# Shaping a nanobody against a DUF1398 protein

An aspartate at the end of a short target loop meets three of this nanobody's side chains, while a nearby helix presents arginine, glutamate and isoleucine. The target is a DUF1398 domain-containing protein from a Chitinophagaceae bacterium. All structures here are modeled, so every effect on binding is a prediction, not a measurement.

Target sequence: MQKLTSQQVREAEIRSSGQPFASYIKNLHQLGVDRYEVSLANGERKFTYSINQELVIPGNSTVRRHCSDVFELSAVAAAIARNKEGLTDYGKFLDEIAHAGVHTYTADVAGKQVIYNGKKVSEVYAEPIPSMDNE

Starting nanobody: DVQLVESGGGVVQPGGSLRLSCVASGYNLGGNSVGWYRQAPGKEREKVAHIYSRNNTEYADSAKGRFTISRDESKNTVYLQMNSLRPEDTAAYYCRALNQYGDDSYWGQGTLVTVSS

Numbering runs sequentially along each chain, without an antibody scheme. Replacements are always in the nanobody, and each variant is compared with the running best, initially the starting design.

## N99R and Y106I

What do these CDR3 replacements do?

Prediction: Binding is much weaker. Arg99 gives up asparagine's hydrogen bond to target Glu13 and lies against target Arg10, where like charges probably repel. Ile106 loses tyrosine's light contact with target Arg10 and Ile14.

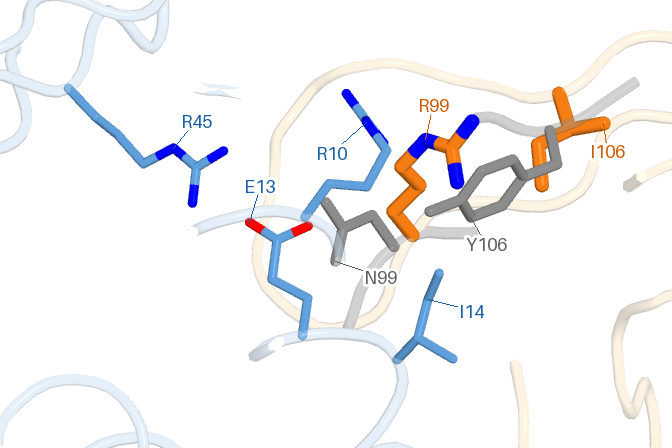
N99R and Y106I near target Arg10, Glu13, Ile14 and Arg45, with old side chains gray, new ones orange and target residues blue. Only one of the repeated predictions is pictured each time, with dashes for its possible hydrogen bonds; only those that persist from model to model count as bonds in the text.

## G30E, S33A and Y106N

How do these CDR1 and CDR3 replacements fare?

Prediction: They are severely damaging. Nanobody Ser33 originally rests against target Asp89, while Gly30 has no stable partner. The variant has no reliable modeled placement, so contacts cannot explain the loss.

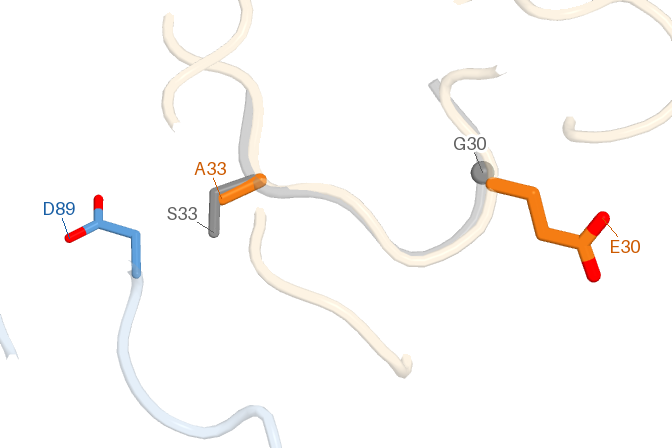
S33A and G30E with target Asp89, overlaid on the earlier pose.

## Y52T and Y106L

What follows when these tyrosines become smaller residues?

Prediction: Binding weakens sharply. In CDR2, Tyr52 covers target Leu87, Thr88 and Asp89, and threonine seems too short to substitute. Nanobody Arg54 and Asn56 also lose hydrogen bonds to that loop, and Leu106 makes no lasting contact.

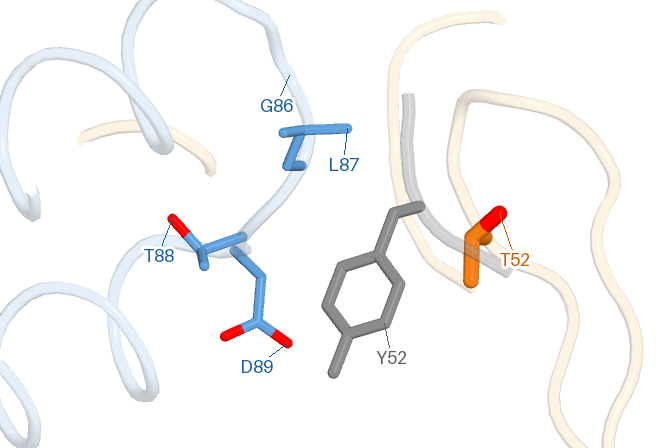
Y52T beside target Gly86, Leu87, Thr88 and Asp89.

## N32L and N56Y

What happens when these asparagines are exchanged?

Prediction: The pair is tolerated, leaving the running best in place. Leu32 in CDR1 loses a hydrogen bond to target Ser17. Tyr56 in CDR2 still lies against target Leu87 but no longer bonds to its backbone. Neither bond appears essential.

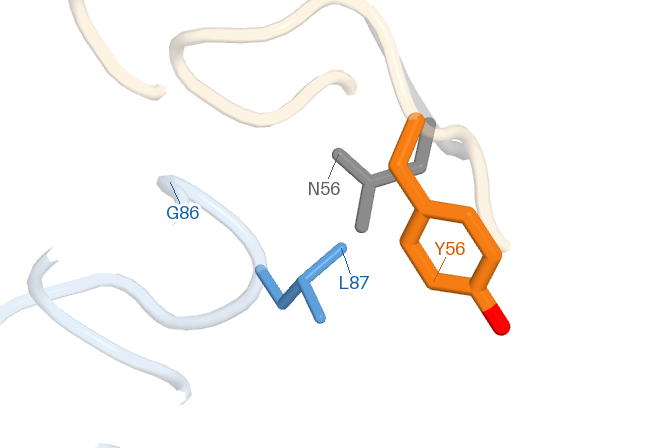
N56Y beside target Gly86 and Leu87.

## G26A and Y106G

What comes of adding a CDR1 methyl group and removing a CDR3 ring?

Prediction: Binding is far weaker. Both original residues graze target Ile14, and Tyr106 also brushes Arg10. The variant's placement is too uncertain to reveal a cause.

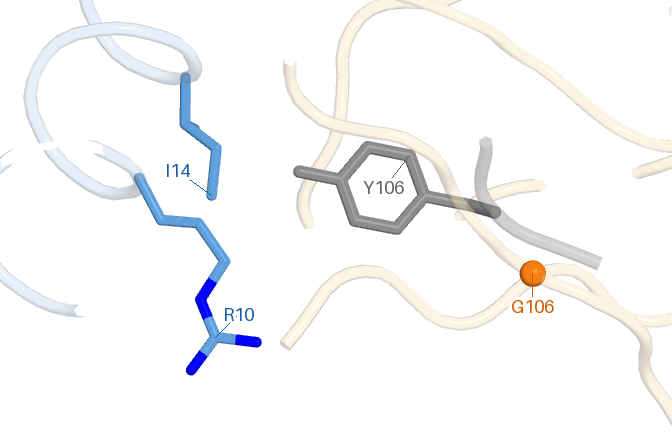
Y106G with target Arg10 and Ile14, overlaid on the earlier pose.

## Y27R and G102E

How do new charges in CDR1 and CDR3 fare?

Prediction: The combination is highly damaging. Arginine replaces a ring lying on target Ile14 and Ser17, and glutamate adds bulk near target Arg45 and Tyr90. No dependable pose emerges, leaving the new contacts unknown.

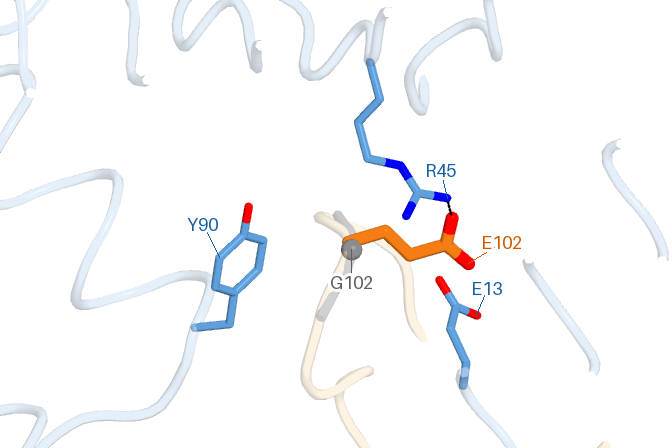
G102E near target Glu13, Arg45 and Tyr90.

## Y27F, Y52F and Y101F

What does removing a hydroxyl from each CDR do?

Prediction: Binding is weaker. Phe27 loses target Ile14 and only skims Ser17, whereas Phe52 keeps its loop contacts and adds target Lys92. Phe101 stays against target Glu13, Ser16, Phe21 and Tyr24 but cannot make the hydroxyl's bonds to the Ser16 and Gln19 backbone.

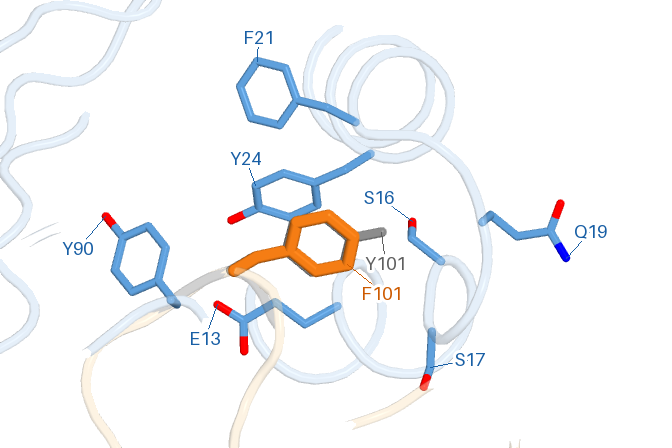
Y101F among target Glu13, Ser16, Ser17, Gln19, Phe21, Tyr24 and Tyr90.

## Y101F and G102S

How do these neighboring CDR3 replacements fare?

Prediction: They are advantageous and carry forward into a new running best. Phe101 keeps its ring contacts, including target Phe21 and Tyr24, without tyrosine's hydrogen bonds. Ser102 lightly meets target Glu13, Arg45 and Tyr90, and nanobody Ser33 gains a hydrogen bond to Asp89. The hydroxyl at 101 thus seems dispensable, suggesting that the previous loss involves position 27 or 52.

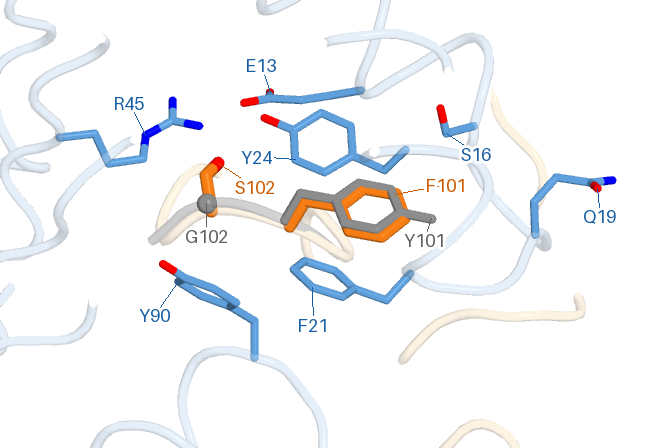
Y101F and G102S among target Glu13, Ser16, Gln19, Phe21, Tyr24, Arg45 and Tyr90.

## N32S, R54G and N99F

What follows from these replacements, one in each CDR?

Prediction: Binding is stronger, and all three join the running best. Phe99 trades a hydrogen bond to target Glu13 for contact across Arg10, Glu13 and Ile14, perhaps covering their nonpolar carbons. Gly54 sheds arginine's side-chain contacts but keeps the backbone bond to target Gly86. Ser32 has no regular partner. Their individual contributions are unresolved.

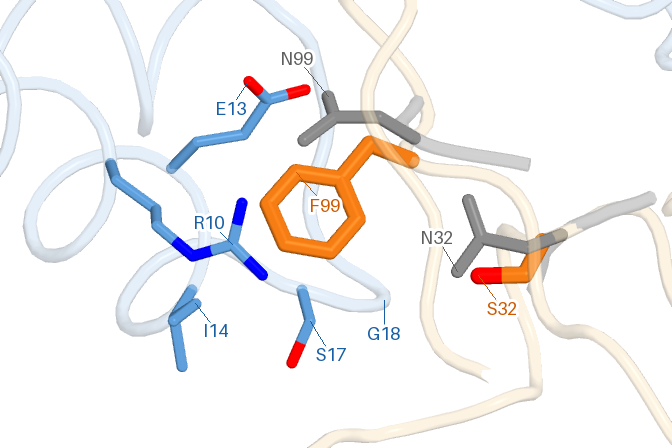
N99F and N32S near target Arg10, Glu13, Ile14, Ser17 and Gly18.

## S33P and N55G

What do a CDR1 proline and a CDR2 glycine do?

Prediction: This pair is advantageous and enters the running best. Pro33 sits against target Asp89, which serine now only grazes. Position 55 has no steady contact before or after, but glycine may ease the CDR2 turn, as nanobody Ser53 gains a backbone bond to target Gly86. Nanobody Phe99 shifts from target Arg10 toward Ser16 and Tyr24.

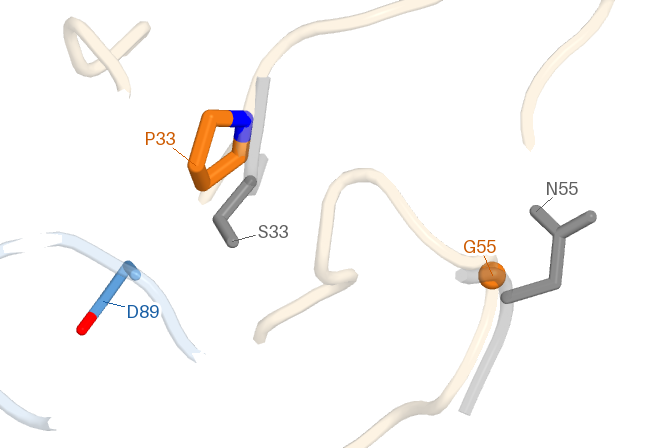
S33P and N55G with target Asp89.

## Y52V, F99I and D103S

How do smaller side chains in CDR2 and CDR3 fare?

Prediction: Binding becomes much weaker. Val52 retains target Leu87 but loses Thr88, Asp89 and Lys92. Ile99 keeps target Glu13 but loses Ser16 and Tyr24. Ser103 leaves target Asn60 and only brushes Tyr90 and Leu94. Reduced surface coverage is a plausible cause.

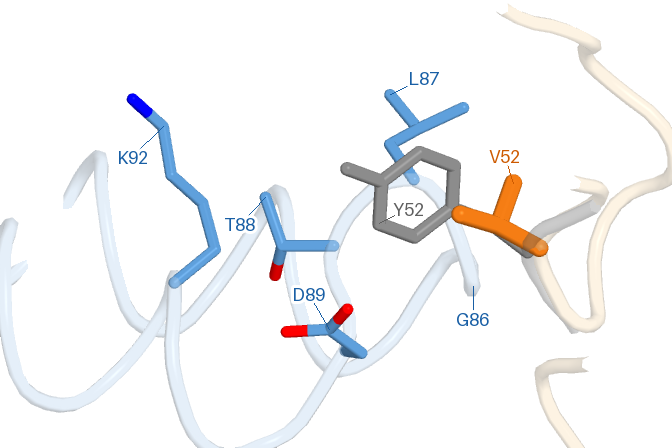
Y52V beside target Gly86, Leu87, Thr88, Asp89 and Lys92.

## G26N and Y52W

What about larger side chains in CDR1 and CDR2?

Prediction: They are damaging. Asn26, like glycine, just grazes target Ile14. Trp52 covers target Leu87 through Asp89 but misses Lys92. Its bulk may disturb its neighbors, since nanobody Asn56 loses Leu87 and Glu58 loses its salt bridge to Lys92.

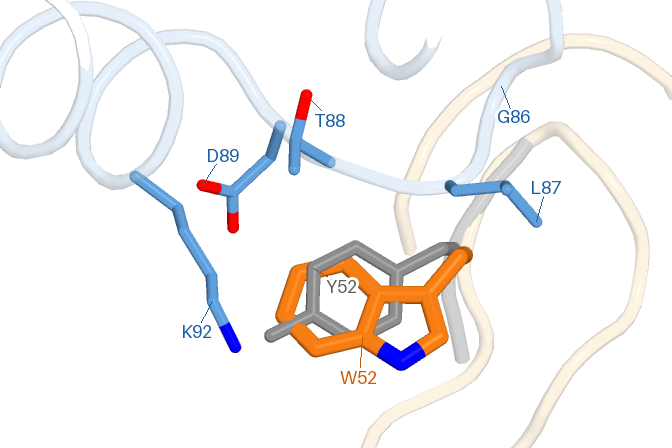
Y52W beside target Gly86, Leu87, Thr88, Asp89 and Lys92.

## Y27A, N28V and Y106I

How do these aliphatic replacements in CDR1 and CDR3 fare?

Prediction: Weaker binding results. Ala27 and Ile106 both lose target Ile14, which the tyrosines now flank. Val28 preserves the backbone bond to target Ser17 but not asparagine's close fit against Ser17 and Gly18. Uncovering this helix probably contributes.

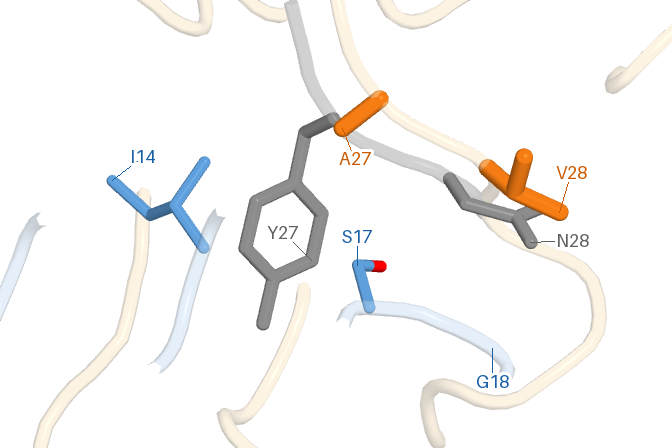
N28V and Y27A near target Ile14, Ser17 and Gly18.

## P33G and S102D

What do a CDR1 glycine and a CDR3 aspartate bring?

Prediction: The change is damaging. Gly33 loses most of proline's contact with target Asp89. Asp102 forms salt bridges with target Arg10 and Arg45, but replaces serine's hydrogen bond to Glu13 with a nearby like charge. Repulsion or a looser CDR1 may outweigh the new bridges.

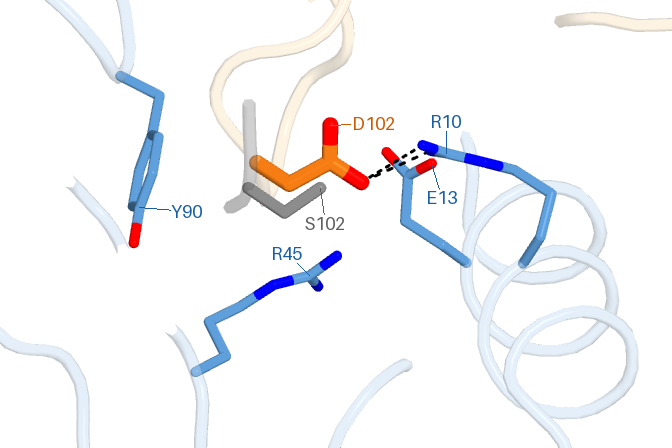
S102D among target Arg10, Glu13, Arg45 and Tyr90.

## G26Y, Y27R and Y106W

What follows from rearranging the rings in CDR1 and CDR3?

Prediction: Binding is weaker. Tyr26 gains a closer fit to target Ile14, and Trp106 keeps Arg10 and Ile14. However, Arg27 leaves target Ile14 and Ser17, only brushing Gln19, and nanobody Asn28 loses its bond to Ser17. A ring at 26 may not make up for one at 27.

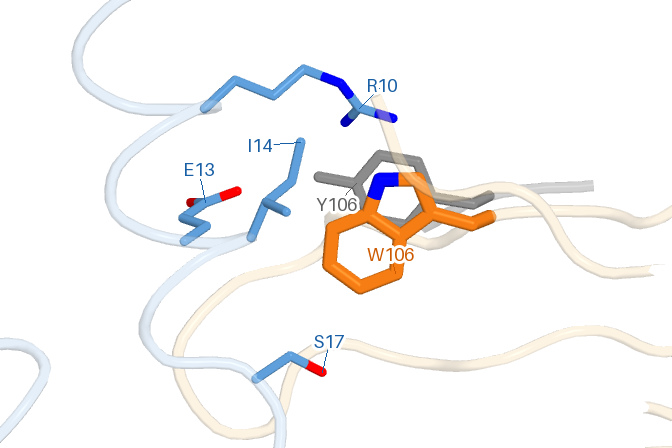
Y106W near target Arg10, Glu13, Ile14 and Ser17.

## What this target wants

The overall best design carries N32S, S33P, R54G, N55G, N99F, Y101F and G102S. Its interface is confidently modeled, and its predicted binding is much stronger than at the start.

Final nanobody: DVQLVESGGGVVQPGGSLRLSCVASGYNLGGSPVGWYRQAPGKEREKVAHIYSGGNTEYADSAKGRFTISRDESKNTVYLQMNSLRPEDTAAYYCRALFQFSDDSYWGQGTLVTVSS

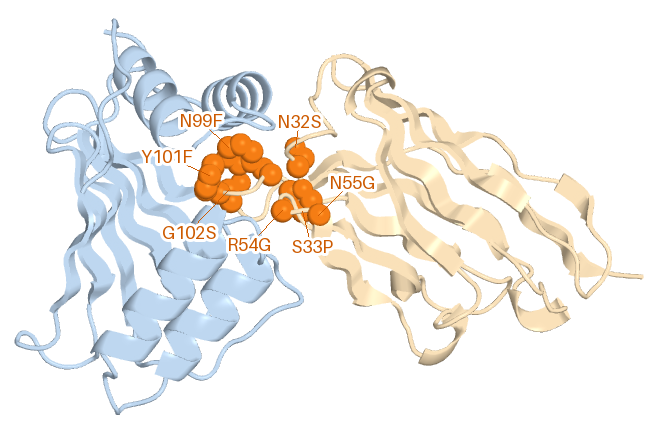
The final complex, with the target pale blue, the nanobody pale orange and changed side chains as orange spheres.

The predictions favor aromatic coverage: nanobody Tyr27 and Tyr106 around target Ile14, Phe99 against Glu13, Ser16 and Tyr24, and Phe101 against Pro20, Phe21 and Tyr24.

At the target's Asp89 loop, they favor nanobody Tyr52, a compact Pro33 and a glycine-rich CDR2 turn whose backbone bonds to target Gly86. Nanobody His50, never varied, hydrogen-bonds to Asp89. Salt bridges from nanobody Glu58 to target Lys92, and from Asp104 to Arg10 and Arg45, are also retained but untested.

Near the mixed charges of target Arg10, Glu13 and Arg45, the predictions favor a small, neutral serine at nanobody position 102. They argue against acids there, arginine at 99, and replacing the tyrosines at 27, 52 or 106. Because replacements always come in groups, each preference remains an inference.